The binder covers a largely hydrophobic stretch of β-strands on a GGDEF domain-containing protein from Alteromonadaceae, along with the helices and loops that border it. It is an 88-residue minibinder that meets this surface mainly through its first and third helices. All structures and binding effects here are computed rather than measured, so they may be mistaken.

Target sequence: MREQGQLSLVLVHPSYPQRHHSQEKKVIASILEKSVYRATDLVSILNEDDFLLGLFNLNKSGTDVIVDRIIAQTNELKQQFGIEIWAGGFNLSPNKDIRLETVFDELQLFINSPDIHNEKHFSISEYQHH

Starting binder, the first parent sequence: MKRLRIVVKFAIKLFQEYQETDDPEERAKIVFDAYKELIKDLKKEGELDEDFKSLLKPALERALSGYKEELNKIYSKKEIELLEAALN

Structure prediction before any mutation:
């Protein structure tokens, strides 16, 4: 299966049972930072608790592998602290016609989706221009 | 909202420009300029807090290390140090 240069945008949403969780957030941030390794990869903080990963040259299958690894690495936090991790996003192929507002709107839908909040969801969709 | 827009813009613009060339020096310039713009935009909108800096520092270090030889041909040591200092 040949992959073209692709970008994955992955939202990572931890759910914390404790109101004060700054140490746990830093542990999760460290796990995410250590899970990316390309010069073009980015881990960012979107709001108080959410992260966004930018993963270069990675198709959907490769993105699924990295996200599975992240979830597995946070499993001890779930066992010790009751922290749940949700992840979701989409994979973009090269296209000069990618509309930033459309990508932004779709990520907003993931952030606001009841499904991302209620399940350990791991879904990387191929982006379709609409 | 402001932070998401800035980060998504960074990721997509970097991706689109990076894919249009195979030249290592052009790729290095694209990466460096993308980080410069990202940091500038985050600062302009007040979205570069200490927690985000702690994530951006290793990302920038990874990018600069990955293109060290190419960047040294394009930018002065002062210019590279200035970008790194923007996250201090």
């Amino acid at each position: 299966m040949r992959e073209q240069g692709q970008l994955s945008l992955v939202l990572v949403h931890p759910s914390y049972p404790q109101r004060h969780h700054s140490q746990e957030k830093k542990v999760i941030a460290s796990i995410l930072e250590k899970s990316v390794y390309r010069a073009t990869d980015l881990v960012s903080i979107l709001n108080e608790d959410d992260f966004l990963l930018g993963l270069f040259n990675l198709n959907k299958s490769g993105t699924d592998v990295i996200v599975d690894r992240i979830i597995a690495q946070t499993n001890e936090l779930k066992q010790q602290f009751g922290i749940e991790i949700w992840a979701g996003g989409f994979n973009l192929s090269p296209n000069k016609d990618i509309r930033l507002e459309t990508v932004f709107d779709e990520l907003q839908l993931f952030i606001n989706s009841p499904d991302i909040h209620n399940e350990k969801h791991f879904s990387i969709s191929e982006y379709q221009h609409h | 909202m402001k932070r998401l827009r800035i980060v998504v813009k960074f990721a997509i613009k970097l991706f689109q420009e990076y894919q249009e060339t195979d030249d290592p020096e052009e790729r290095a310039k694209i990466v460096f300029d993308a980080y410069k713009e990202l940091i500038k935009d985050l600062k302009k909108e007040g979205e570069l807090d200490e927690d985000f800096k702690s994530l951006l520092k290793p990302a920038l270090e990874r990018a600069l290390s990955g293109y060290k030889e190419e960047l040294n041909k394009i930018y002065s040591k002062k210019e590279i140090e200035l970008l790194e200092a923007a996250l201090n």

## Variant 1: F52L

In this model, F52L appears to leave the binder no better or worse at binding the target. Leucine rests against target S44 just as phenylalanine does, suggesting that this helix 3 position can manage without an aromatic ring. The parent sequence stays.

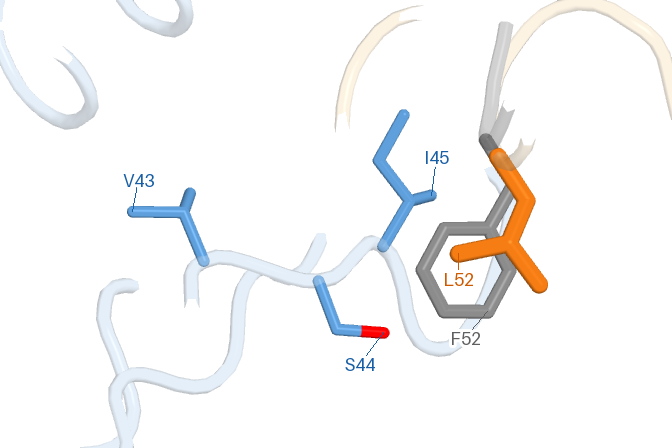
F52L beside target V43, S44 and I45, with the old side chain gray, the new one orange and target residues blue. Each close-up shows one of several predicted models, with close polar atoms joined by dashes; a bond that most other predictions lack is treated as absent in the text.

## Variant 2: A11W

Computed for A11W: essentially unaltered binding. Alanine in helix 1 only grazes the target, whereas tryptophan spreads across target L7, L9, T40, D41, L42, G54 and F56. The added contact brings no clear benefit, perhaps because fitting so large a ring has its own cost. The edit is not kept.

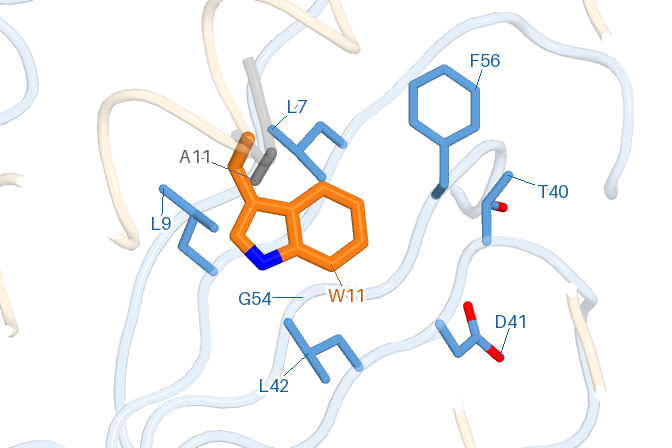
A11W with target L7, L9, T40, D41, L42, G54 and F56.

## Variant 3: Y35L+L56F

Put simply, Y35L+L56F is predicted to make this binder stick about as tightly as before. In helix 2, position 35 gives up its faint contacts, while the new phenylalanine in helix 3 reaches target L42 and S44. Binder R3 loses its hydrogen bond to the target I45 backbone, so gains and losses may cancel. Neither edit is kept.

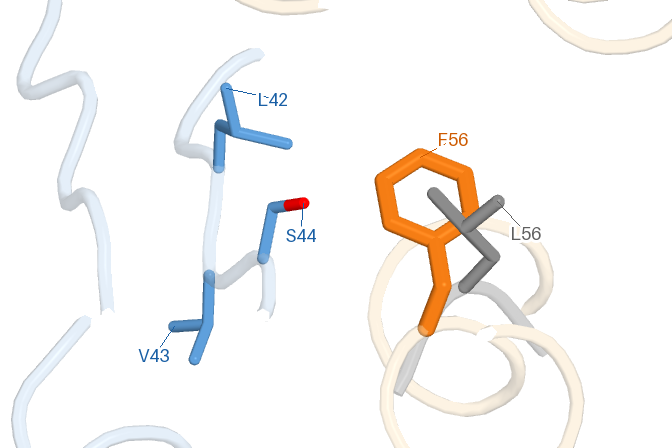
L56F near target L42, V43 and S44.

## Variant 4: F10I

With F10I, the binder is expected to bind much as it did. Isoleucine in helix 1 loses phenylalanine's contact with target L42, but binder Y35 now leans on that leucine and may compensate. The parent sequence stays.

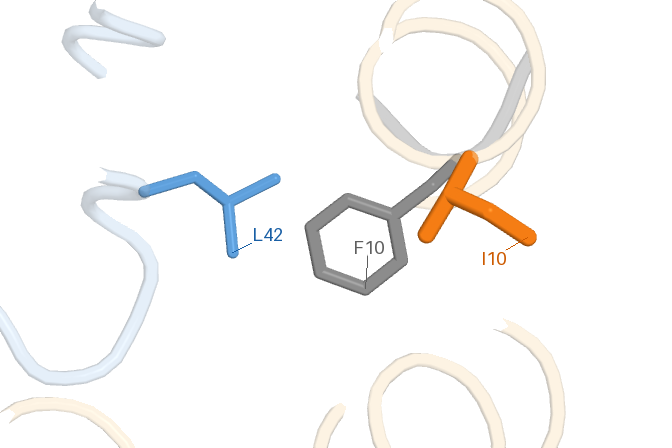
F10I beside target L42.

## Variant 5: F15K+R62Y

In this model, F15K+R62Y appears to leave the binder far worse at binding, and it is rejected. In the parent sequence, F15 of helix 1 nestles among target residues including L7, F56 and P94. R62 of helix 3 forms a salt bridge with target E33 and hydrogen bonds to the backbone of target R38 and D41. The variant cannot be placed reliably on the target. Burying a lysine or losing the arginine's bonds could each be responsible.

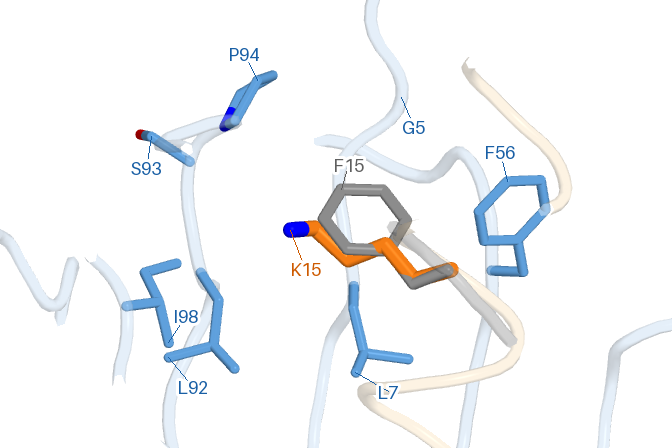
F15K among target G5, L7, F56, L92, S93, P94 and I98.

## Variant 6: L4F+Q16D

Computed for L4F+Q16D: weaker binding. Both edits lie in helix 1. Phenylalanine keeps target L46 and F104 while trading Q108 for L107. The shorter aspartate loses glutamine's hydrogen bond to the target N95 backbone, and binder V8 and I12 lose hydrophobic contacts. Either edit might unsettle the helix, and both are discarded.

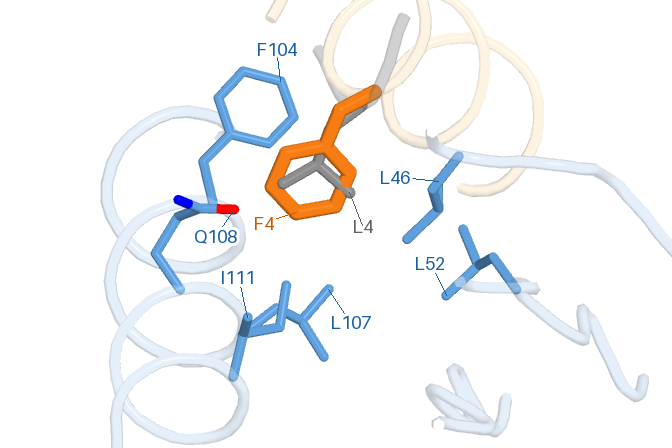
L4F with target L46, L52, F104, L107, Q108 and I111.

## Variant 7: F10K+F15L

Put simply, F10K+F15L is predicted to make this binder stick less tightly. Lysine gives up target L42, while leucine keeps target Q6, L7, F56 and P94 but misses G5 and S93. Since F10I loses L42 without evident harm, the new charge or the change at position 15 may matter more. The parent sequence stays.

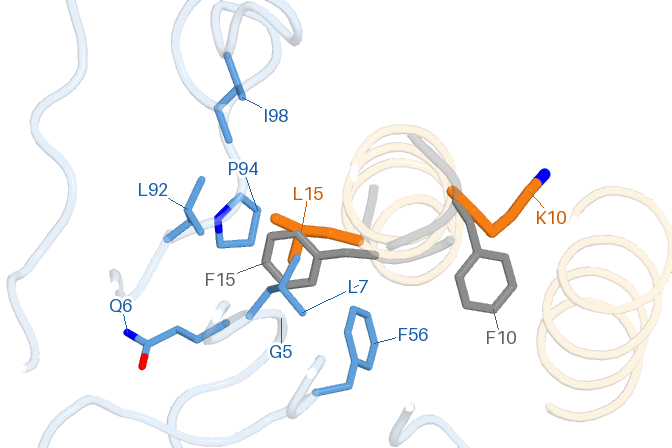
F15L and F10K with target G5, Q6, L7, F56, L92, P94 and I98.

## Variant 8: V8W+K9L

With V8W+K9L, the binder is expected to bind far worse. In the parent sequence, these helix 1 residues lie against target V103 and L100, respectively. No dependable bound arrangement emerges for the variant. Tryptophan may be too bulky for the space valine occupies, though its effect cannot be separated from K9L. Both edits are dropped.

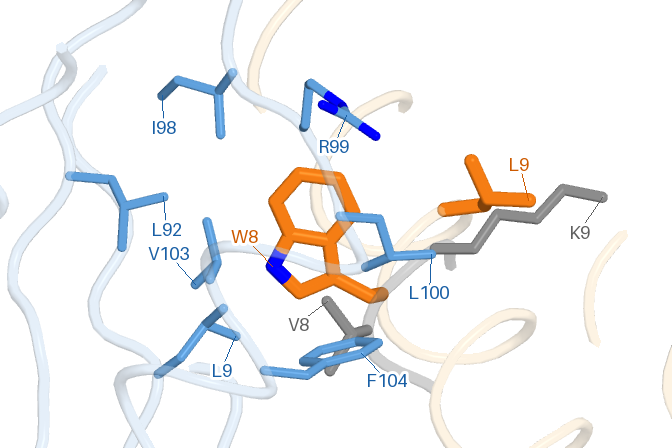
V8W and K9L with target L9, L92, I98, R99, L100, V103 and F104.

## Variant 9: M1S

In this model, M1S appears to leave the binder better at binding. At the binder's N-terminus, methionine brushes target F104 and Q108, and serine only brushes target N47. These faint contacts do not explain the gain. A small shift in seating might, since binder V7 now meets target L52 and binder F52 meets target I45. This variant becomes the parent sequence.

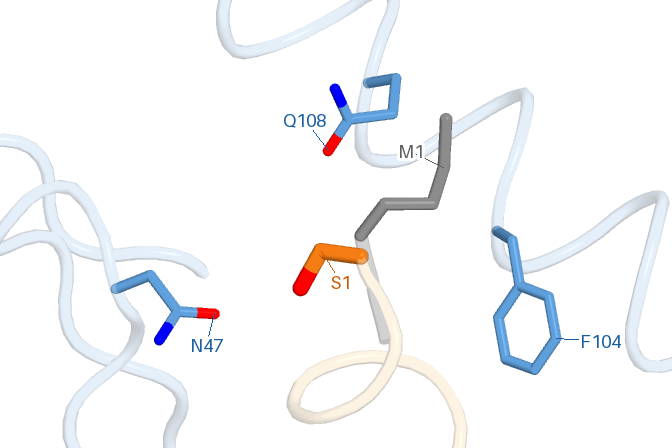
M1S near target N47, F104 and Q108.

## Variant 10: Q16I+D51E

Computed for Q16I+D51E: tighter binding. Isoleucine replaces the hydrogen bond to target N95 with close contact along the target's P94, N95 and K96 loop. In helix 3, glutamate preserves aspartate's salt bridge to target K25 and contact with target I45, and its longer chain also lies against K25. Either snugger fit could help, and both edits are carried forward.

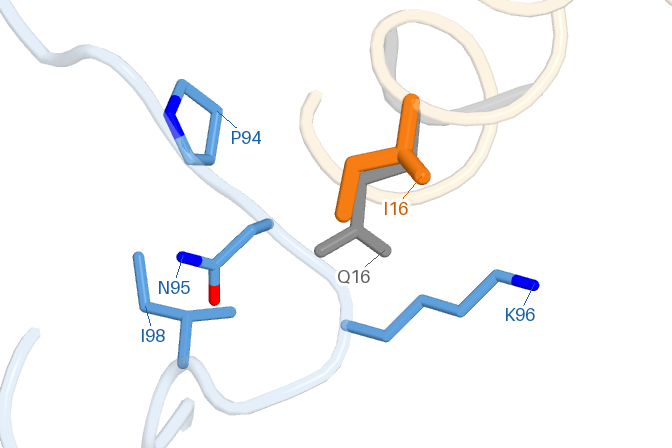
Q16I beside target P94, N95, K96 and I98.

## Variant 11: L14V+I16T

Put simply, L14V+I16T is predicted to make this binder stick less tightly. Valine at position 14 in helix 1 still touches target F56, but the smaller, more polar threonine lets go of the target's P94 to K96 loop. That loss is the likelier cause, although the pairing leaves it unproven. The parent sequence stays.

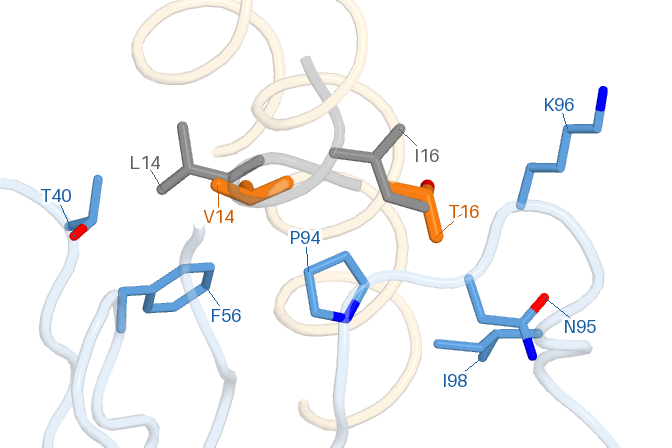
I16T and L14V with target T40, F56, P94, N95, K96 and I98.

## Variant 12: L4N+I16V

With L4N+I16V, the binder is expected to bind far worse. Asparagine keeps target L46 and adds F104, but places a polar amide against hydrophobic side chains. Valine, like threonine, loses the target loop that isoleucine reaches. Poorly matched chemistry and shorter reach may both contribute, and neither edit is kept.

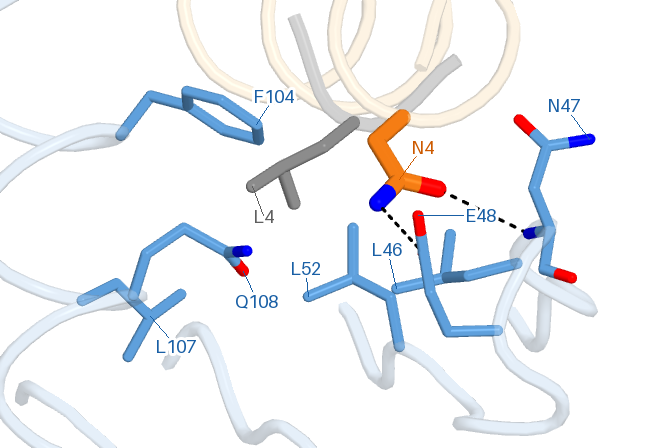
L4N with target L46, N47, E48, L52, F104, L107 and Q108.

## Variant 13: A11L+F15N

In this model, A11L+F15N appears to leave the binder better at binding. Leucine settles against target L9, L42, G54 and F56, where alanine makes little contact. Asparagine covers less surface than phenylalanine but keeps target L7 and F56 and hydrogen bonds to the target G5 backbone. The edits sit a helical turn apart, so shrinking one side chain may make room for enlarging the other. Both enter the parent sequence.

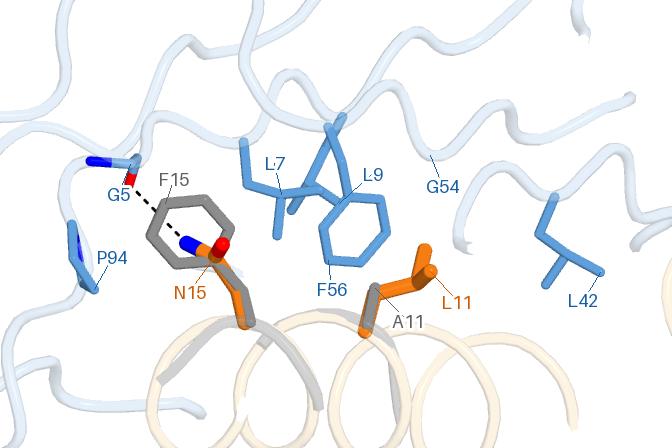
F15N and A11L with target G5, L7, L9, L42, G54, F56 and P94.

## Variant 14: V31Y

Computed for V31Y: weaker binding. Valine in helix 2 hardly reaches target T40, whereas tyrosine presses against it and hydrogen bonds to the target A39 backbone. Binder R62, however, loses contact with target R38. The ring may disturb the arginine's fit, though the contacts give no firm explanation. The edit is rejected.

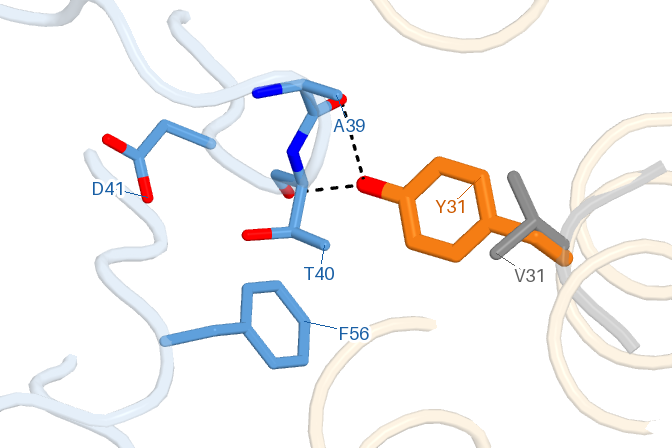
V31Y near target A39, T40, D41 and F56.

## Variant 15: L11Y

Put simply, L11Y is predicted to make this binder stick less tightly. Tyrosine hydrogen bonds to target S44 and the backbone of target L42, L52 and G54, but loses leucine's contact with target F56. Binder V7, I12 and I16 also lose contacts. As with tryptophan here, a large ring touches more without helping, possibly because it displaces the helix. Leucine stays.

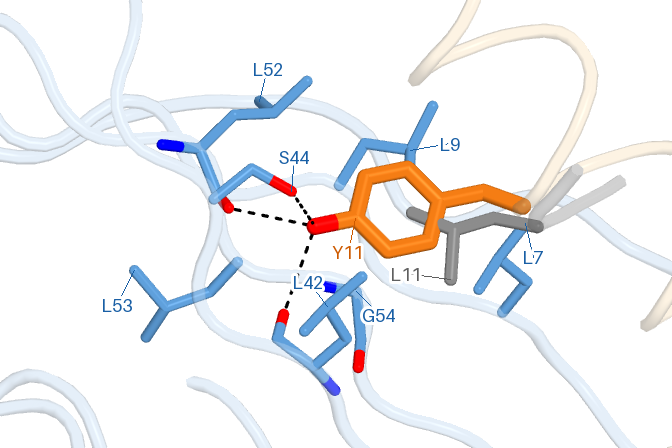
L11Y among target L7, L9, L42, S44, L52, L53 and G54.

## Variant 16: D22F

With D22F, the binder is expected to bind about as well as before. This position sits in the loop after helix 1, and neither side chain makes lasting contact with the target, which probably explains the indifference. The edit is not kept.

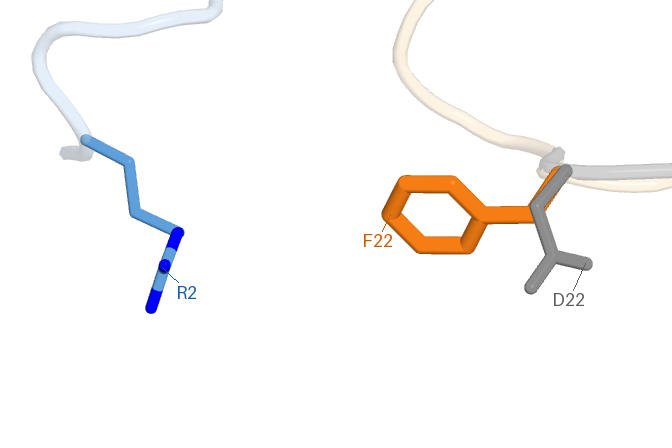
D22F with target R2.

## What this target wants from a binder

The best design is variant 13, which carries M1S+A11L+F15N+Q16I+D51E and is predicted to bind far better than the starting binder.

Final sequence: SKRLRIVVKFLIKLNIEYQETDDPEERAKIVFDAYKELIKDLKKEGELDEEFKSLLKPALERALSGYKEELNKIYSKKEIELLEAALN

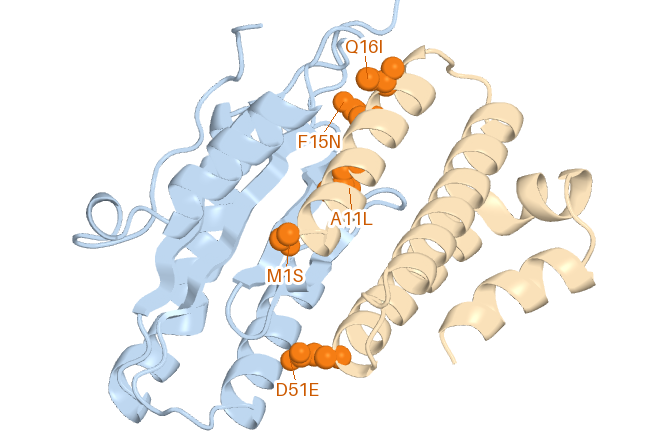
The whole final complex, with the target pale blue, the binder pale orange and side chains that differ from the start as orange spheres.

The predictions favor a first helix with moderately sized hydrophobic side chains: binder L4 against target L46, L11 over target L9, L42 and F56, I12 against target L92, I98, L100 and V103, and I16 along the target's P94 loop. With leucine at binder position 11, they favor asparagine at 15, bonded to the target G5 backbone, and a small serine suits position 1. On helix 3, binder F52 and L55 cover the strand around target S44. Salt bridges border this core, joining binder R5, E20, E51 and R62 to target E101, K96, K25 and E33, respectively.

The predictions disfavor tyrosine at binder positions 11 and 31, where added hydrogen bonds accompany weaker computed binding. On less certain evidence from paired edits, they also argue against short side chains at 16, a polar residue at 4, great bulk at 8, lysine at 15 and replacing R62.